# Designing an antibody against a Planctomycetia SCP domain

The surface in question belongs to an SCP domain-containing protein from Planctomycetia. It spans an exposed loop, the strand that follows it, nearby helices and the end of the chain. The binder is an antibody Fv.

Target sequence: MSPCALVSLLLPCTVLSLPTPADEDTQFYLRLTEMEIVRCTNEERIRYGLSPLKVDLQLVESARDHGSWMAGRQTLQHTSAMVGENIAMGQATAAEAVRDWMNSPGHRANILNGTYTRIGVAAYVAPNGTIYWCQQFLY

Starting design: VH: EVKLQESGGGLVQPGGSMKLSCVASGFDISDFWLSWVRQSPEKGLEWVAEIIIKFDNYATHYAESVKGKFIISRDDSKSRLYLQMNSLRAEDTGIYYCVLSNKNKLEEMYWGQGTSVTVSS VL: DIQLTQSPAFMAASPGEKVTITCSVSSSKVRHALHWYQQKSETSPKPWIYGTSNLISGVPVRFSGSGSGTSYSLTISSMEAEDAATYYCQQLYSYPRTFGGGTKLEIK

The two are predicted to dock like this:
Amino acid sequence: MSPCALVSLLLPCTVLSLPTPADEDTQFYLRLTEMEIVRCTNEERIRYGLSPLKVDLQLVESARDHGSWMAGRQTLQHTSAMVGENIAMGQATAAEAVRDWMNSPGHRANILNGTYTRIGVAAYVAPNGTIYWCQQFLY
Amino acid sequence: EVKLQESGGGLVQPGGSMKLSCVASGFDISDFWLSWVRQSPEKGLEWVAEIIIKFDNYATHYAESVKGKFIISRDDSKSRLYLQMNSLRAEDTGIYYCVLSNKNKLEEMYWGQGTSVTVSS
Amino acid sequence: DIQLTQSPAFMAASPGEKVTITCSVSSSKVRHALHWYQQKSETSPKPWIYGTSNLISGVPVRFSGSGSGTSYSLTISSMEAEDAATYYCQQLYSYPRTFGGGTKLEIK
């Protein structure tokens, strides 16, 4: 399994080398789960020789709008916006969501798309306890 | 190279029906969001309808002006998109284009050459 | 519905002039789900710029796109005769998808 699966256990005690925050402003705007989606996604990109994606705050707002909509409606459905997008429901951790996306050819192609430079992410818990996951990509 | 060919247009009386077809020869459309766009001198370019991919249960969306009159559908095994148009009125006159869009590869957008629809008594 | 207002509706430019076409959008949430099309007489619209600023393959590098919030633009750094066409913007953020009214650009 990818290093991301290990990281979901305990952030301060992971076996990974001490992470360097990618951007202090990004940390102030992102929730812990959102930071984990970004970190796990970028670990996969780096493993395949790609540049890490930069968090785009407008795209985070877009992903949050959609993630909250999916959780509120308990519906797994792509946003109407023509933007690169991976969605999922039911995974308990960001690492699990990213692993599942990497094991799906279409979702994997988005994560490994070398023309993307920006990412926005979100996760929301529905009333029934199901977690809905969203990542969006731009050039 | 992707080639889109619309067909089924022509002259029709008000209140009549017509079915448009679009074929994407030699091309797998299963990952594409499919839509119809029409153009007239009075309204310019106007989005008409859209049908999404299997992952989204082939959800459909319509412009308010055509809801209840038009039905968009797709047949991925034949690489075809359809538009059933009912209760046609003069306002539905225009050139109808099929449009293929890849949500995950925005540079992959393809327009057909259009088929002319004239609703006239 | 998200309204797109293009300005100007019509303009003419001499060879070599810089041309800027504007698309004002009624929602700041459109972001990079905004596209530009070129349409010449008797042909279908051609995708030209996708995601606000990315050129479709084959589009000359004298074209560029930019914008954010409610204001977007298509720019031609040096007008050429072949650039005479009608240009449309479209938002692909929400339903219904909407187009601008077009800008007809002629060569002087």

All structures and binding outcomes here are computational estimates, and none has been measured. Numbering is sequential along each chain, and residues without a heavy-chain or light-chain label are the target's. Each variant is built on the running best and compared with it.

## The central loop and its flanks

We begin with light-chain Leu92Met + Tyr93Ser. The leucine rests against Met82 and the tyrosine against Ala81, while their backbones hydrogen-bond to the Ser80–Met82 stretch. Predicted binding is greatly diminished. No reliable binding arrangement emerges, perhaps because these side chains help position the backbone pairing.

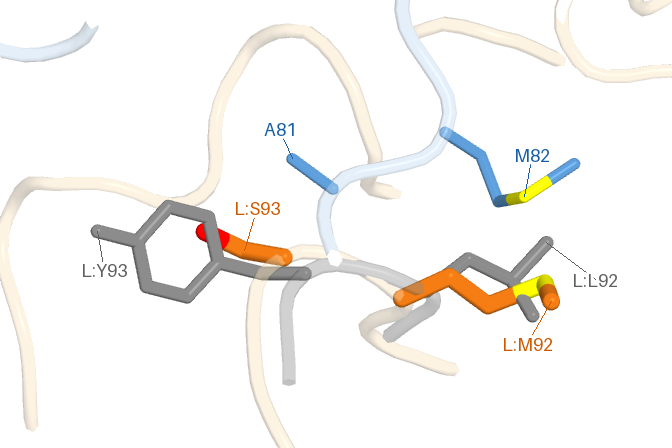
Light-chain Leu92Met + Tyr93Ser beside Ala81 and Met82, with old side chains gray, new ones orange and target residues blue. In every panel, a dashed line is a polar contact in that particular model; the text counts only contacts that most of the models share.

Next comes heavy-chain Ser101Leu + light-chain His32Phe. The serine grazes Met82, and the histidine lies against Leu138. The prediction is an improvement, and this becomes the running best. The new leucine meets Met82, while the phenylalanine reaches Leu59, Ser62, Val83 and Leu138. Both plausibly bury more nonpolar surface, though their contributions cannot be separated.

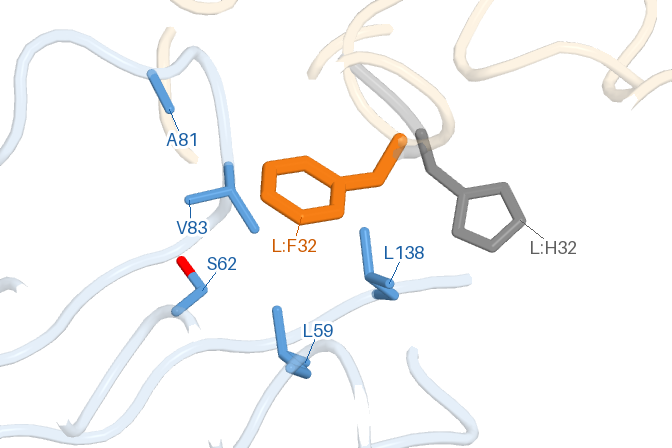
Light-chain His32Phe with Leu59, Ser62, Ala81, Val83 and Leu138.

In heavy-chain Glu50Tyr + light-chain Asn54Tyr, the original residues only brush Met82 and Tyr139, respectively. In modelled binding, this is a large step backward. Heavy-chain Tyr50 remains marginal, while light-chain Tyr54 lies against Tyr139 and hydrogen-bonds to its backbone. These added contacts do not explain the loss.

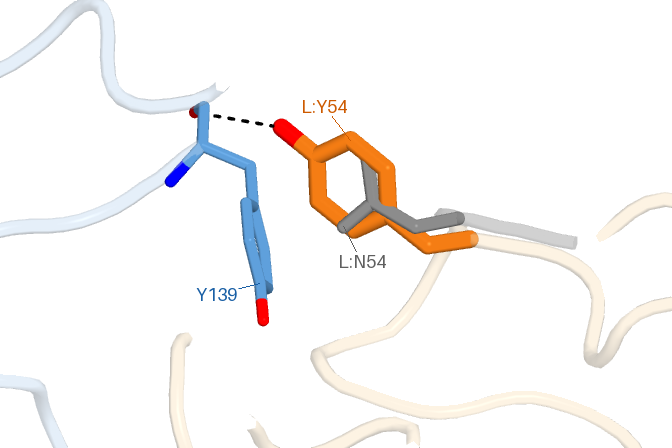
Light-chain Asn54Tyr beside Tyr139.

## The rim of the site

Consider heavy-chain Asn104Val + light-chain Lys29Arg. The asparagine hydrogen-bonds with the Glu85 backbone, Asn110 and, through its own backbone, Tyr116. The lysine now only skims Asp65. The pair is predicted to weaken binding sharply, and the model finds no convincing complex. Valine cannot make side-chain hydrogen bonds, which makes it the likelier, though unproven, cause.

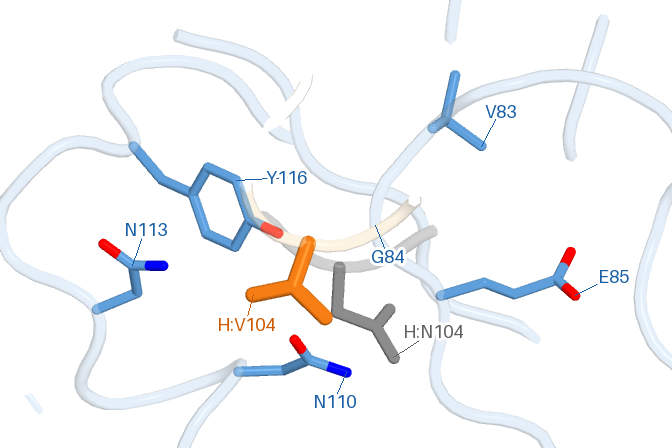
Heavy-chain Asn104Val with Val83, Gly84, Glu85, Asn110, Asn113 and Tyr116.

Heavy-chain Lys105Glu reverses the charge of a residue in faint contact with Tyr139. It weakens predicted binding. The glutamate gains a hydrogen bond to Asn113, but heavy-chain Glu107 loses its bond to Tyr139. Repulsion between the two nearby glutamates may unsettle the binder's loop.

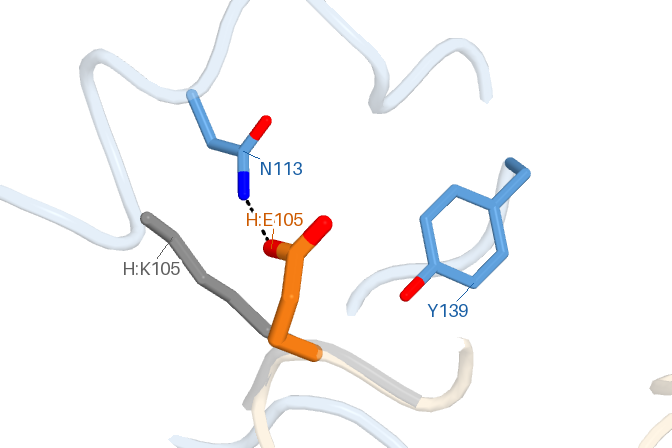
Heavy-chain Lys105Glu with Asn113 and Tyr139.

Light-chain Phe32Leu + Ser94Lys replaces the ring lying against Leu59, Ser62, Val83 and Leu138, along with a serine at the edge of Ser80. Computed binding is essentially preserved, and the running best stays. Neither new side chain keeps a stable target contact. Elsewhere, heavy-chain Lys103 gains a hydrogen bond to Thr79, while heavy-chain contacts with His78 and Tyr139 are lost. The contacts leave this tolerance unexplained.

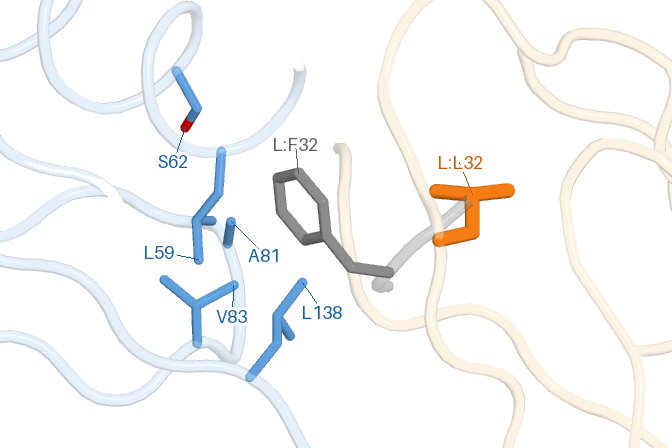
Light-chain Phe32Leu with Leu59, Ser62, Ala81, Val83 and Leu138.

## Around Thr79 and Ser80

In heavy-chain Ile52Arg + Leu106Pro, the isoleucine has no lasting target contact. The leucine touches Met82 and Tyr139 and makes a backbone hydrogen bond to the latter. The predicted result is an improvement, and both substitutions are carried forward. The arginine hydrogen-bonds to the backbone of Thr79 and Ser80, and the proline keeps contact with Tyr139. The binder also shifts: heavy-chain Phe55 trades Ile87 for Gly106 and His107, and heavy-chain Trp33 leaves His78 and Ser80. Arginine's reach to backbone carbonyls and proline's stiffness could both contribute.

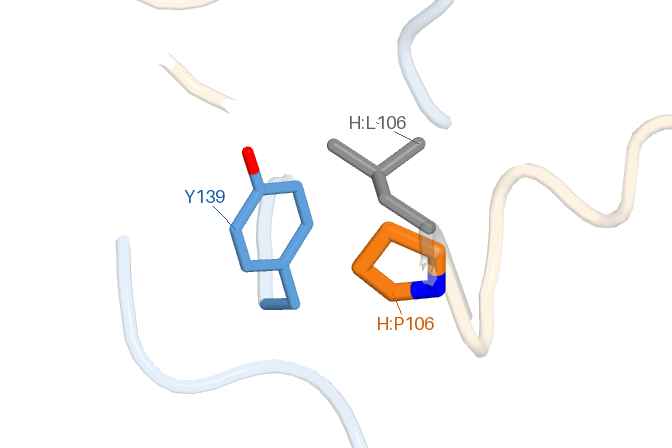
Heavy-chain Leu106Pro beside Tyr139, with the old binder overlaid on the new pose.

Light-chain Tyr93Leu + Ser94Thr alters the tyrosine that rests on Ala81 and the serine that grazes Ser80. Modelled binding shows neither a clear gain nor a loss, so the pair is not kept. The leucine gives up the packing against Ala81 but retains the backbone hydrogen bonds to Ser80 and Ala81, and the threonine stays peripheral. Those backbone bonds probably matter more than the ring.

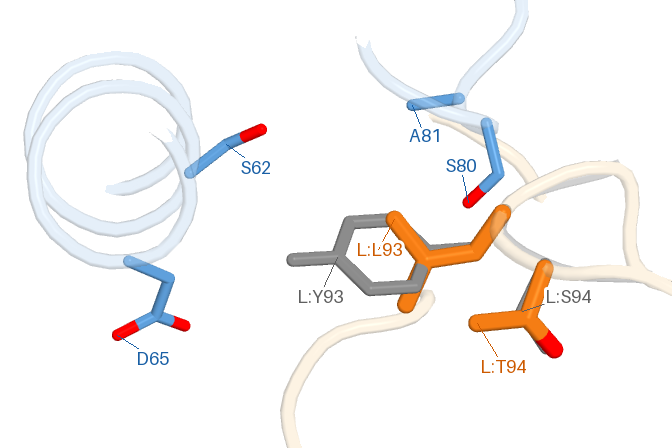
Light-chain Tyr93Leu + Ser94Thr with Ser62, Asp65, Ser80 and Ala81.

Heavy-chain Phe55Pro removes a ring seated against His78, Gly106 and His107. It is predicted to weaken binding. Proline makes no persistent contact, presumably because it is too short to span this histidine-lined patch.

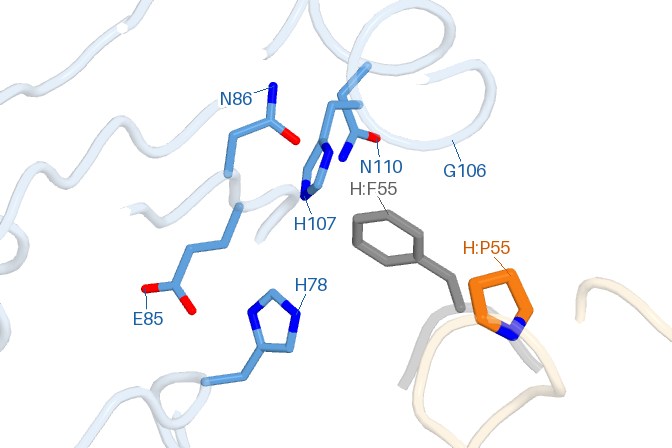
Heavy-chain Phe55Pro with His78, Glu85, Asn86, Gly106, His107 and Asn110.

Light-chain Ser94Phe enlarges the residue at the fringe of Ser80. It improves predicted binding and joins the running best. The phenylalanine itself still hardly reaches Ser80. However, light-chain Arg31 gains a salt bridge to Glu61 and packing against Glu61 and Ser62, while light-chain Phe32 loses Ala81. The benefit seems indirect, perhaps through a repositioning of neighboring light-chain loops.

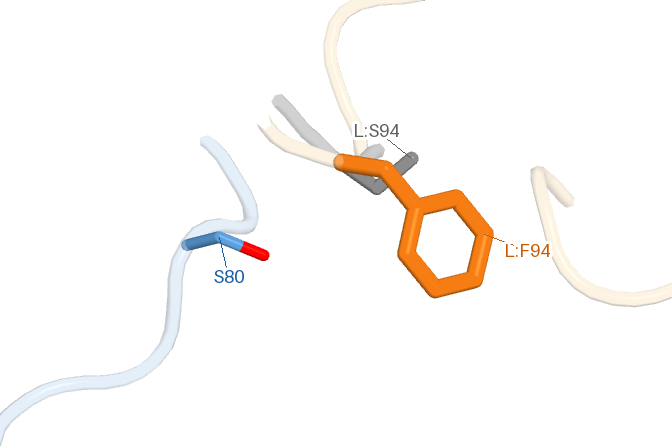
Light-chain Ser94Phe beside Ser80.

## Met82 and its surroundings

Heavy-chain Leu101Lys puts a charged residue where leucine meets Met82. Expected binding is preserved, and the leucine is retained. Lysine also lies against Met82, though light-chain Arg31 loses touch with Ser62. The hydrocarbon stem of lysine can probably stand in for leucine.

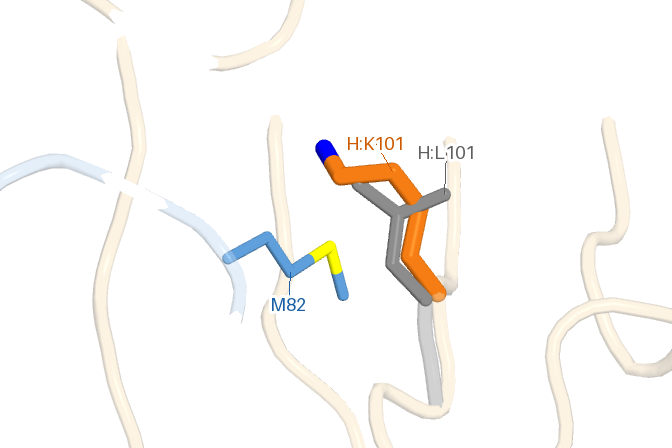
Heavy-chain Leu101Lys beside Met82.

In heavy-chain Trp33Asn + light-chain Gly51Asn, the tryptophan leans on Met82 and the glycine sits at the margin of Tyr139. The prediction is a major setback, with no dependable placement of the binder. Losing the large ring or crowding the glycine's position could each be responsible.

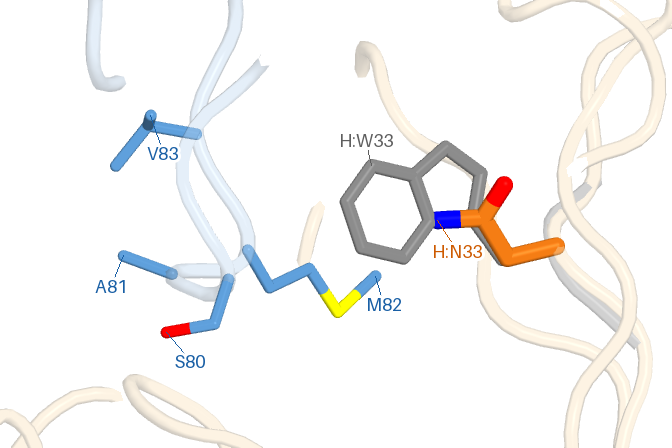
Heavy-chain Trp33Asn with Ser80, Ala81, Met82 and Val83, the variant overlaid on the earlier design's pose.

Light-chain Tyr95Leu replaces a ring that rests on Ser80. In computed binding, it falls far behind the running best. Leucine still reaches Ser80, but heavy-chain Lys103 loses Met82 and Gly84 while gaining a hydrogen bond to Asn110, and heavy-chain Asn104 loses its packing with Tyr116. The tyrosine may therefore support the arrangement of the two chains.

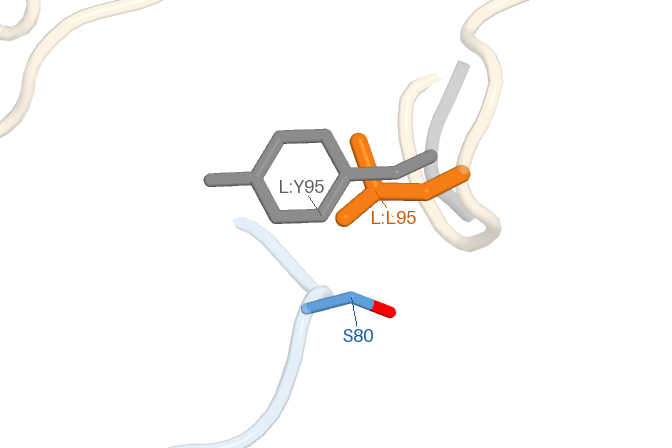
Light-chain Tyr95Leu beside Ser80.

Heavy-chain Pro106Ala + light-chain Phe32Met changes the proline against Tyr139 and the ring among Gln58, Leu59, Ser62, Val83 and Leu138. The pair is predicted to weaken binding greatly. Alanine keeps Tyr139, methionine keeps only Leu59 and Leu138, and light-chain Arg31 loses its Glu61 salt bridge. Since leucine was tolerated at light-chain position 32 in an earlier background, the ring's loss may not be the whole story, and a looser heavy-chain loop could contribute.

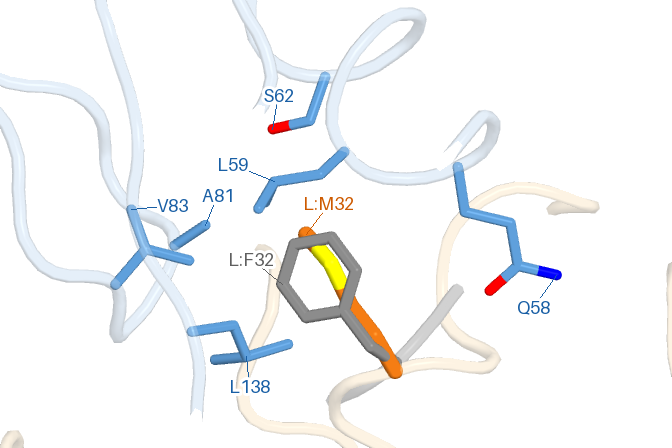
Light-chain Phe32Met with Gln58, Leu59, Ser62, Ala81, Val83 and Leu138.

Heavy-chain Phe55Gly + Leu101Phe alters the ring against His78, Gly106 and His107 and the leucine against Met82. It weakens modelled binding. The new phenylalanine maintains the Met82 contact, but glycine leaves the histidine patch uncovered. The likelier cause is the glycine, given the similar result with proline there.

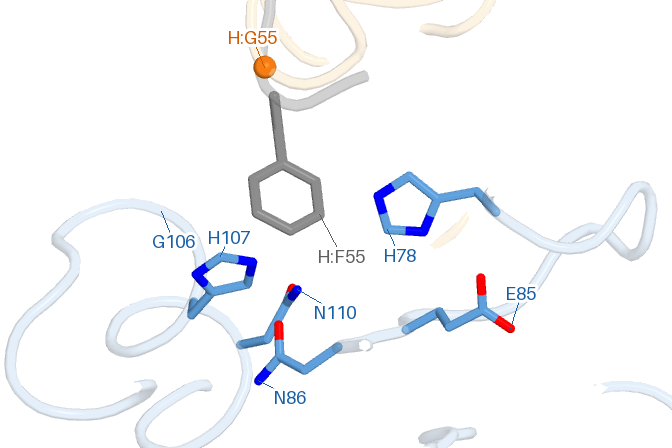
Heavy-chain Phe55Gly with His78, Glu85, Asn86, Gly106, His107 and Asn110.

Heavy-chain Trp33Val shrinks the tryptophan beside Met82. Predicted binding is greatly diminished. Valine still touches Met82, but heavy-chain Arg52 loses its bond to the Thr79 backbone, and heavy-chain Lys103 loses Gly84 and its bond to Tyr116. Tryptophan's bulk probably braces its neighbors, which also fits the asparagine variant.

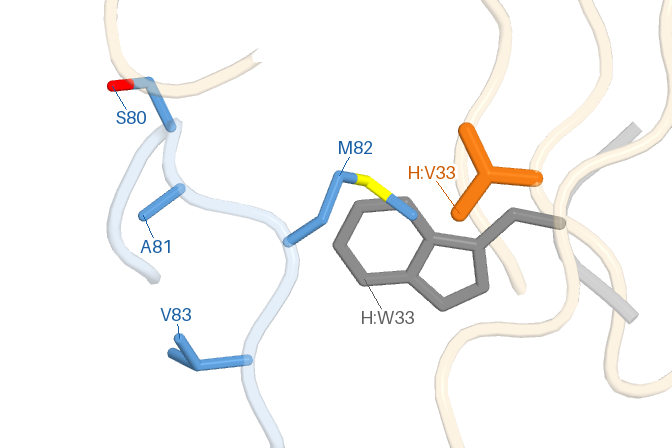
Heavy-chain Trp33Val with Ser80, Ala81, Met82 and Val83.

## The whole interface

The overall best carries heavy-chain Ile52Arg + Ser101Leu + Leu106Pro and light-chain His32Phe + Ser94Phe. Its interface is confidently modelled, and it is predicted to bind far better than the start.

Final design: VH: EVKLQESGGGLVQPGGSMKLSCVASGFDISDFWLSWVRQSPEKGLEWVAEIRIKFDNYATHYAESVKGKFIISRDDSKSRLYLQMNSLRAEDTGIYYCVLLNKNKPEEMYWGQGTSVTVSS VL: DIQLTQSPAFMAASPGEKVTITCSVSSSKVRFALHWYQQKSETSPKPWIYGTSNLISGVPVRFSGSGSGTSYSLTISSMEAEDAATYYCQQLYFYPRTFGGGTKLEIK

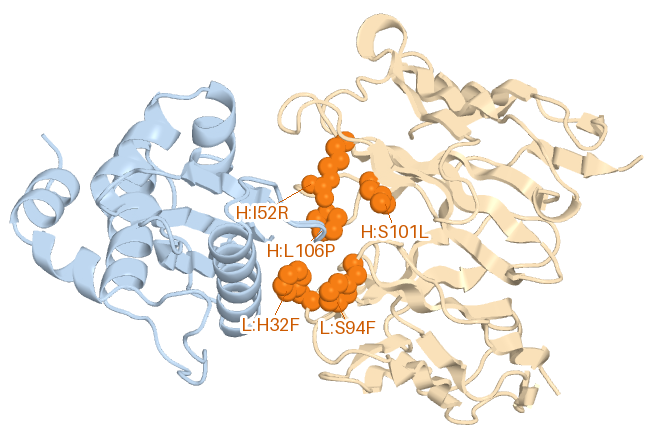
The final complex, with the target pale blue, the binder pale orange and side chains that differ from the start as orange spheres.

The predictions favor a binder that grips the Thr79–Met82 loop through its backbone, using heavy-chain Arg52 and light-chain Arg97 alongside the backbone of light-chain positions 92 and 93. Around Met82 they favor heavy-chain Trp33 and a hydrocarbon stretch at heavy-chain position 101, where leucine or lysine serves.

On the flanks, they favor an aromatic ring at heavy-chain position 55 for His78 and His107, and hydrogen-bonding heavy-chain Lys103 and Asn104 near Tyr116. Positive light-chain Lys29 and Arg31 complement the acidic patch of Glu61 and Asp65. Light-chain Phe32 suits Leu59, Val83 and Leu138, and heavy-chain Pro106 suits Tyr139, though neither is tested alone. Light-chain Phe94 appears to help indirectly.

The changes to avoid are shrinking heavy-chain Trp33, heavy-chain Phe55 or light-chain Tyr95, and placing glutamate at heavy-chain position 105. In these predictions, keeping a residue's own contact is not enough if its neighbors lose theirs.